The starting design is a nanobody that sits against loops and short helices of its target, a phosphotyrosine protein phosphatase I domain-containing protein from a Syntrophobacteraceae bacterium.

Target sequence: MDEVQRKILFVCYGNACRSIMAEALARHYLGSSIQAASAGIAPLGHIPENTLLVLEELEVPSMGLHSKSIDAVPLDRFDCIINLSDMPLQAFIPRRFHDKVVDCHIQDPFGGSLDTYRKTRDLIEQVITNKLSGW

Starting nanobody: EVQLQASGGGLVQPGGSLRLSCAASGITVGTYNMSWYRQAPGKQREVVATILIVGKLGYQDSVEGRFTISRDMAKNTVYLQMNSLKPEDTAVYFCNALRTGPGYRNYWGQGTQVTVSS

Folding the sequences together gives this model.
């Protein structure tokens, strides 16, 4: 009866850093109440080691995470789409899903130091734990 | 230093065509995600079309099939070809250049007015 979980899609530019971290952190902290997925506007196609390392530092599982295109995601299955990028997601998804989009820009760590990845992870963790009820 | 000079707007009848140009200086358009935005009176600014660094194109549903974004690397210019114009396309159109990551940069051009009216 109460098996219906809120379904949340996290989107960033490459689905390699921010949205991967968000999917992992949301599963870890909120997996009993939400189903999390992630996608990219222009997927990198792999997950950088620094993304995995900063999740491992918090003992957050990363098994089964993959970099994938938003074009391959069935958007109608999600209740909310969290745009972690600064790109205009509305140019890349059908208008009927625009009301599901919540913009929550987080700086892209790609190409930065491990400490930059840690800061990004910590910001996303706070978004997940502090603002979930507002999604 | 960085300038995005938008031009090509004007008054046109419904069903007409216009080509907007965004001439860039101080940056190379091929190294930025380039977008056209528009803002109608009393409305929020909205994305119209985007061309990513990698060449992927995105369009708002209301303009897809009618508008085409393109870039000319040799002229360092981004274009918006607007066909089959409708009164609801009336707005000020803005060019945007965006690079994300540690080298974050976000530049806006001044607008060019497009008016579709009989």
């Amino acid at each position: 009866m109460d098996e219906v979980q809120r379904k949340i899609l996290f989107v960033c530019y490459g689905n390699a850093c921010r949205s991967i971290m968000a999917e992992a952190l949301a599963r870890h902290y909120l997996g009993s109440s939400i189903q999390a997925a992630s996608a990219g506007i222009a997927p990198l196609g792999h997950i950088p080691e620094n993304t995995l390392l900063v999740l491992e530092e918090l003992e957050v599982p990363s098994m089964g995470l993959h970099s994938k295109s938003i074009d391959a995601v069935p958007l109608d299955r999600f209740d909310c789409i969290i745009n972690l990028s600064d790109m205009p997601l509305q140019a890349f998804i059908p208008r009927r899903f625009h009301d599901k989009v919540v913009d929550c820009h987080i700086q892209d760590p790609f190409g930065g130091s491990l400490d930059t990845y840690r800061k990004t992870r910590d910001l996303i963790e706070q978004v997940i734990t502090n603002k979930l009820s507002g999604w | 230093e960085v300038q995005l000079q938008a031009s090509g707007g004007g008054l046109v009848q419904p069903g007409g065509s216009l080509r907007l140009s965004c001439a860039a200086s101080g940056i190379t358009v091929g190294t930025y995600n380039m977008s056209w935005y528009r803002q109608a009176p009393g409305k929020q600014r909205e994305v119209v079309a985007t061309i990513l660094i990698v060449g992927k194109l995105g369009y708002q549903d209301s303009v897809e099939g009618r508008f085409t974004i393109s870039r000319d690397m040799a002229k360092n210019t981004v274009y918006l070809q607007m066909n089959s114009l409708k009164p609801e396309d009336t707005a000020v159109y803005f060019c945007n250049a965006l690079r994300t990551g540690p080298g974050y940069r976000n530049y806006w051009g001044q607008g060019t007015q497009v008016t579709v009216s009989s």

Numbering runs sequentially along each chain, without an antibody scheme. Every structure here, and every gain or loss, is a computed estimate rather than a measurement.

In CDR1, N33 hydrogen-bonds to target Y13 and rests against target M87. In CDR2, T50, L52 and K56 gather around target F92. K56 also forms a salt bridge with target D71 and a hydrogen bond to the backbone of target I41, while Y59 pairs backbone to backbone with target A91. Framework residues Y37, V47 and D61 lie along the target's P88 to R95 stretch, and CDR3 meets target D86 through L98. Each design is built from, and compared with, the best so far, called the reference.

N33D+Y104R is computed to be favorable. D33 keeps the hydrogen bond to target Y13 and the contact with target M87, and now also leans against Y13. Where Y104 only grazed target D86, R104 forms a salt bridge with it and touches target H105. Charge pairing is a plausible source of the gain, though the substitutions are not tested separately. Both enter the reference.

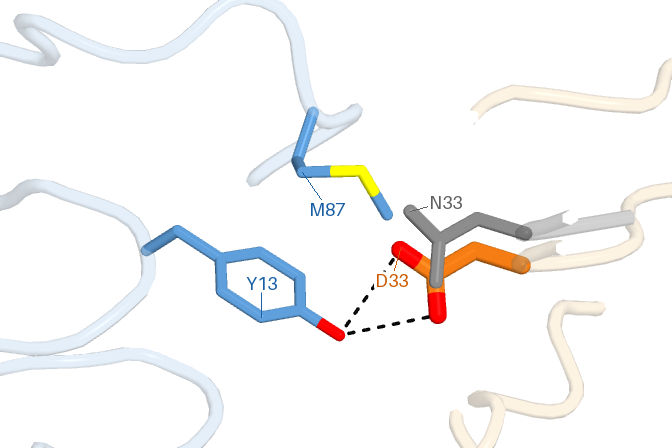
N33D beside target Y13 and M87, with the old side chain gray, the new one orange and target residues blue. The close-ups each come from a single predicted structure, whose polar contacts are dashed; the text follows the consensus of the predictions, so the two can differ.

L57Y+G58F is computed to be strongly unfavorable. L57 skims target F92, and G58 skims target A91 and F92, but with aromatic rings at both positions the nanobody has no reliable placement. A glycine with little contact may still matter because it leaves room or allows an unusual backbone shape.

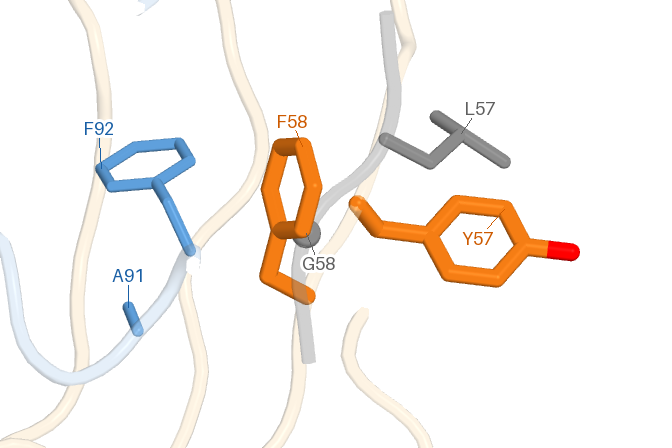
G58F and L57Y near target A91 and F92.

L57I+G58L also comes out as strongly unfavorable, and the model again cannot settle on a binding arrangement. Leucine to isoleucine is a modest change, so suspicion falls on adding a side chain at 58, close to target A91 and F92.

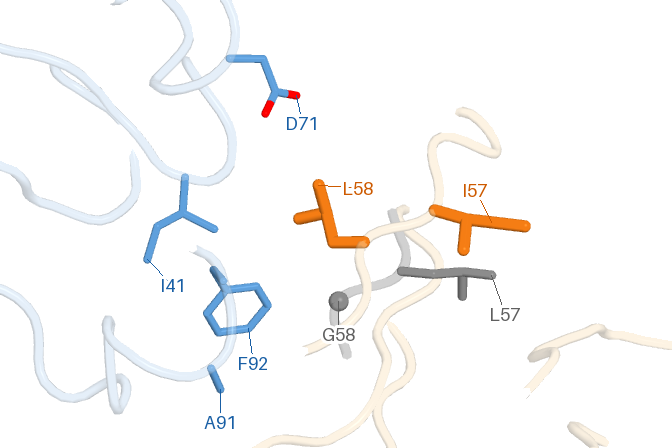
G58L and L57I with target I41, D71, A91 and F92.

For L98P+G103R, the computed effect is unfavorable. L98 lies against target D86 and M87, whereas proline reaches only M87. R103 finds no lasting partner where glycine brushed target Q107. The hydrogen bond from T100 to target D108 and the R104 salt bridge also disappear, suggesting that CDR3 has shifted.

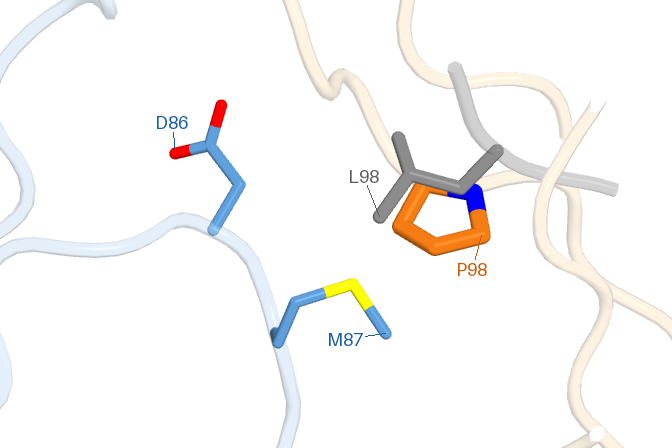
L98P beside target D86 and M87.

Y59F+T100Y is computed to be highly unfavorable. F59 retains the backbone bond to target A91. Y100 gives up threonine's bond to target D108 but nestles against target Y13, D86 and M87, hydrogen-bonding to the last two, and P102 reaches target G111. Meanwhile D33, Y37 and V47 lose contact with target M87, P88 and Q90, respectively. A residue can gain contacts while the design as a whole suffers.

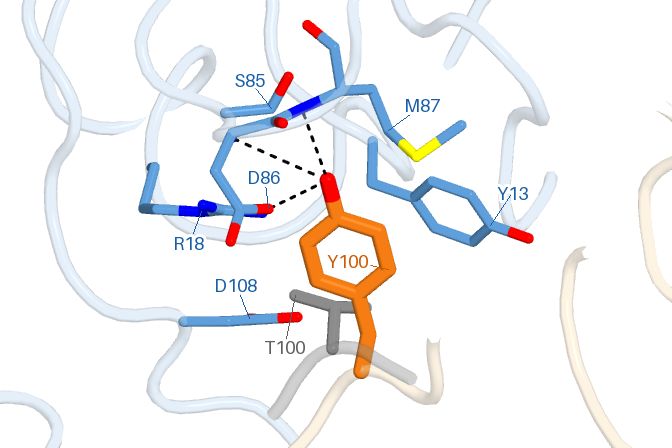
T100Y among target Y13, R18, S85, D86, M87 and D108.

The calculation rates D33V+G101R unfavorable. Valine still touches target M87 but cannot hydrogen-bond to target Y13. R101 lies against target D108 and F110, which glycine only brushed, yet forms no salt bridge, and T100 loses its bond to D108. Contact with target P88 passes from Y37 to T50. The lost hydrogen bonds may outweigh the added packing.

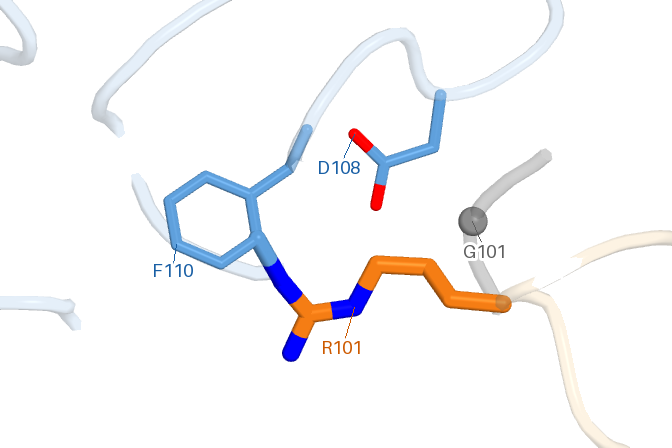
G101R against target D108 and F110.

L98Q+G103D is computed to be favorable. Glutamine preserves leucine's contact with target M87 and adds a hydrogen bond to the backbone of target D86, something a hydrocarbon side chain cannot offer. T100 also settles against target D108. D103 has no consistent partner, so the contacts do not explain any contribution it makes. Both substitutions are carried forward.

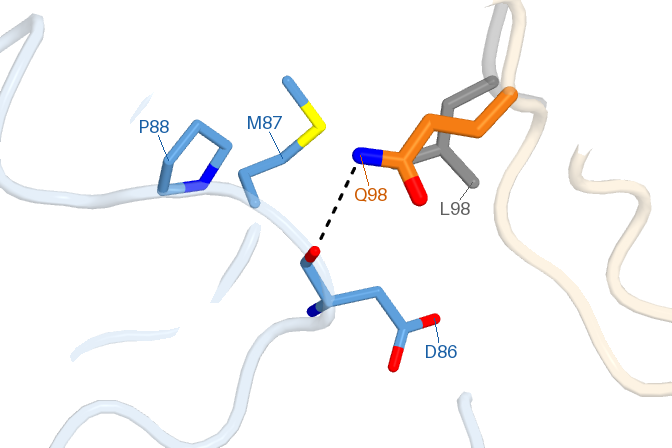
L98Q with target D86, M87 and P88.

With D33F+K56I, the prediction is strongly unfavorable, and no dependable complex emerges. Neither new side chain can supply the hydrogen bond that D33 makes to target Y13, or the bonds that K56 makes to target I41 and D71. Either loss could be responsible.

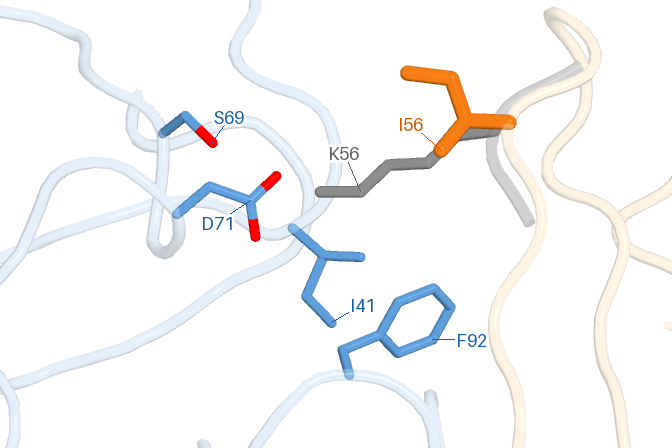
K56I, overlaid on the reference pose, with target I41, S69, D71 and F92.

L52I+P102R is computed to be very unfavorable. L52 rests on target F92, but isoleucine, which branches closer to the backbone, only grazes it and target Y13, A42 and M87. R102 trades proline's contacts with target P109 and F110 for G111 and G112. Q98 also slips from target M87, and R104 fits less closely against target D86. Shape appears to matter even between similar hydrophobic residues, though R102 may share the blame.

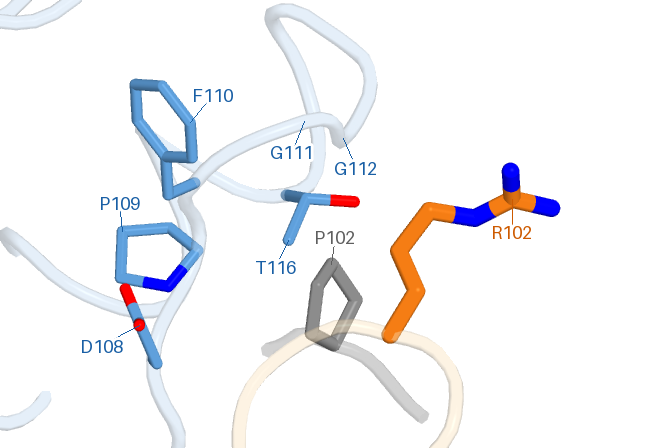
P102R along target D108 to G112 and T116.

D33I+G58I gives a strongly unfavorable computed result and leaves the nanobody's position uncertain. It removes the hydrogen-bonding group facing target Y13 and adds bulk beside target A91 and F92, both features of earlier setbacks.

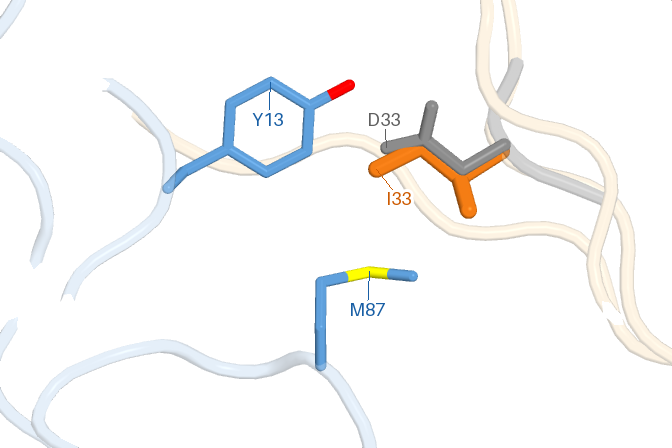
D33I, overlaid on the reference pose, near target Y13 and M87.

T50L+P102H is computed to be favorable. Threonine touched target F92, and the larger leucine spans both P88 and F92, a good match for these nonpolar rings. H102 exchanges proline's packing against target P109 and F110 for backbone hydrogen bonds with D108 and F110, and touches target G112 and T116. Unlike proline, histidine has a backbone NH to donate, although arginine has one too and made no such bonds.

Nearby, G101 gains a backbone bond to target D108, and in the framework D61 forms a salt bridge with target R95. These gains seem to outweigh the contacts that D33, Y37 and V47 lose with target M87, P88 and Q90. The pair joins the reference.

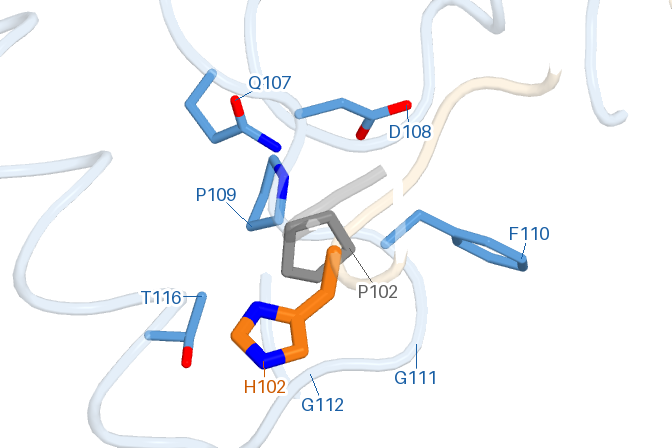
P102H along target Q107 to G112 and T116.

D33W+K56F is computed to be strongly unfavorable, with no trustworthy placement. Large rings replace the aspartate bonded to target Y13 and the lysine bonded to target I41 and D71. Aromatic bulk seems a poor replacement for these polar links.

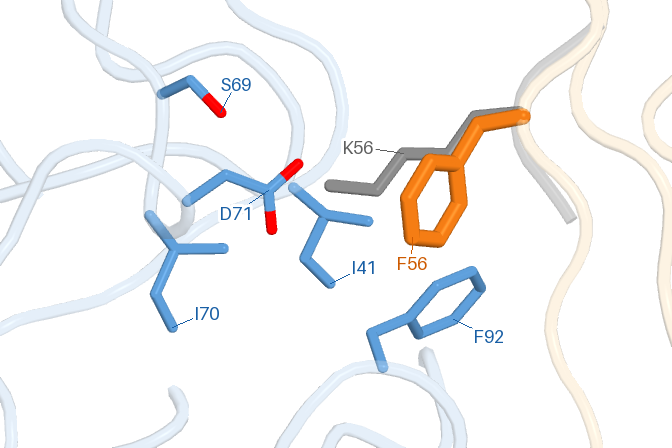
K56F, overlaid on the reference pose, with target I41, S69, I70, D71 and F92.

For K56L+G101Y, the estimate is again highly unfavorable. Leucine touches target I41 and F92, mimicking the hydrocarbon part of lysine, but loses the hydrogen bond and the salt bridge with target D71. Y101 meets target F110 at the expense of glycine's backbone bonds to target Q107 and D108. T100 also loses its bond to D108, and H102 leaves target T116.

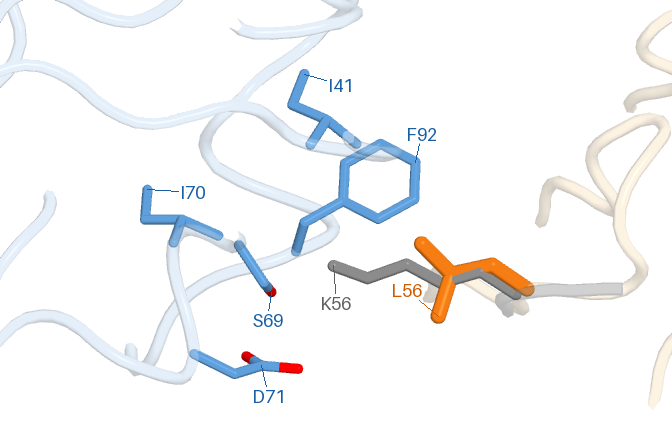
K56L with target I41, S69, I70, D71 and F92.

L52F+K56S proves strongly unfavorable in the calculation, which yields no convincing complex. Both original residues lie against target F92. Phenylalanine may crowd that spot, while serine is uncharged and probably too short to replace lysine's links to target I41 and D71.

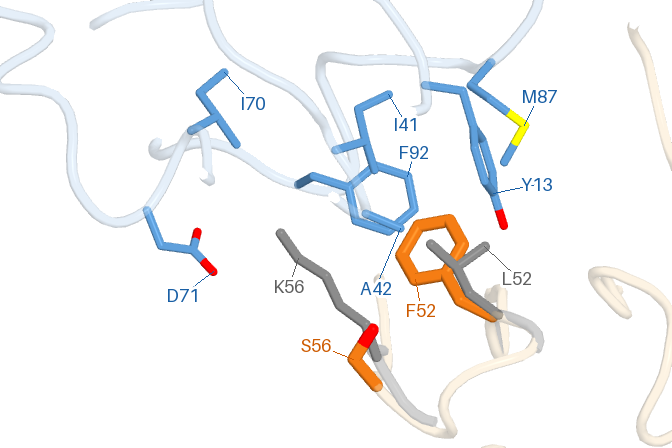
L52F and K56S, overlaid on the reference pose, with target Y13, I41, A42, I70, D71, M87 and F92.

G58M+G101A is computed to be very unfavorable, and the binding arrangement becomes uncertain. One glycine sits close to target A91 and F92, and the other bonds through its backbone to target Q107 and D108. Alanine may disturb those bonds, but every other design with a side chain at 58 also lacks a clear placement, so methionine alone could account for this.

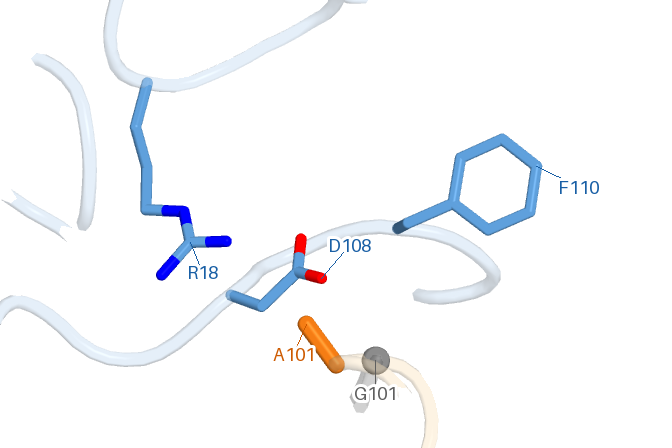
G101A, overlaid on the reference pose, near target R18, D108 and F110.

The computed outcome of Q98W+G101F is strongly unfavorable. In the current reference, Q98 only brushes target D86 and M87, and tryptophan manages just a light touch on D86. F101, like tyrosine before it, meets target F110 but forfeits the backbone bonds to target Q107 and D108. H102 loses its bond to D108 and its contact with target T116, suggesting that a ring at 101 pushes the loop out of position.

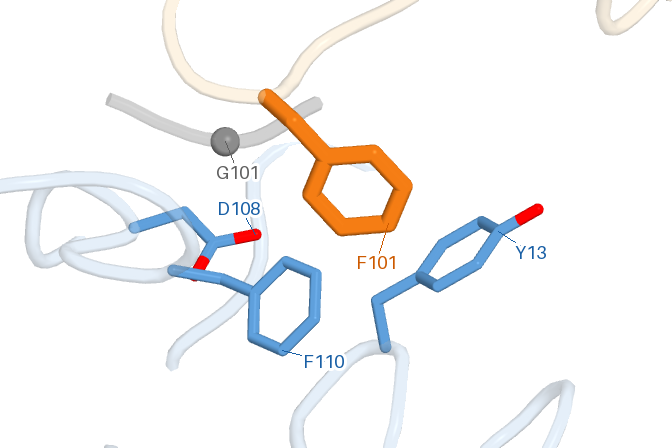
G101F with target Y13, D108 and F110.

L52N+R104T is computed to be highly unfavorable, with no reliable fit to the target. Asparagine puts a polar amide where leucine covered target F92, and threonine cannot form arginine's salt bridge with target D86. Their separate costs are unknown.

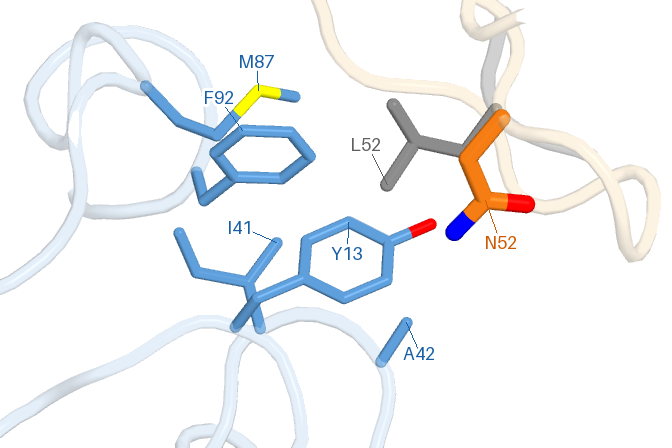
L52N among target Y13, I41, A42, M87 and F92.

D33E+L50F comes out as strongly unfavorable, although little changes in the contacts. E33 still bonds to and leans on target Y13. F50 keeps target P88 and F92 and adds M87, while K56 loses its contact with F92. Crowding by the larger side chains is possible, but the contacts do not explain so large a drop.

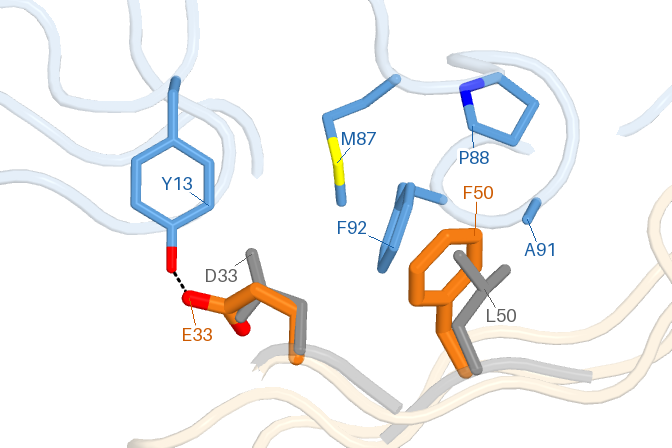
L50F and D33E with target Y13, M87, P88, A91 and F92.

The best design overall carries N33D+T50L+L98Q+P102H+G103D+Y104R. It is computed to be far more favorable than the start, and its interface is predicted with confidence.

Final nanobody: EVQLQASGGGLVQPGGSLRLSCAASGITVGTYDMSWYRQAPGKQREVVALILIVGKLGYQDSVEGRFTISRDMAKNTVYLQMNSLKPEDTAVYFCNAQRTGHDRRNYWGQGTQVTVSS

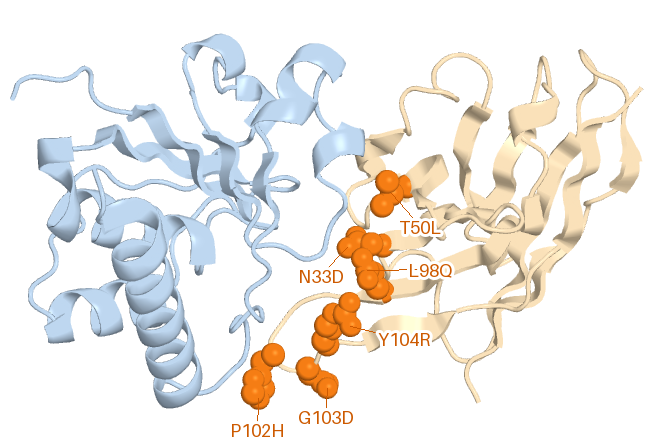
The final complex, with the target pale blue, the nanobody pale orange and side chains that differ from the start as orange spheres.

The predictions favor a binder that covers target P88 and F92 with moderately sized hydrophobic residues, here V47, L50 and L52, and surrounds them with polar links. Target Y13 suits a short hydrogen-bonding side chain such as D33. Target D71, D86 and R95 take opposite charges from K56, R104 and D61. Backbone bonds matter too: Y59 pairs with target A91, and G101 and H102 follow the target's Q107 to F110 loop, helped by the bond from T100 to target D108. Q98 and D103 accompany a gain but have no firm contact in the final model.

The predictions argue against side chains at binder positions 58 and 101, hydrophobic residues at 33, replacement of K56 or L52, and aromatic rings at 50, 98 or 100. Because all substitutions come in pairs, these cautions are inferences, best supported where several different designs agree.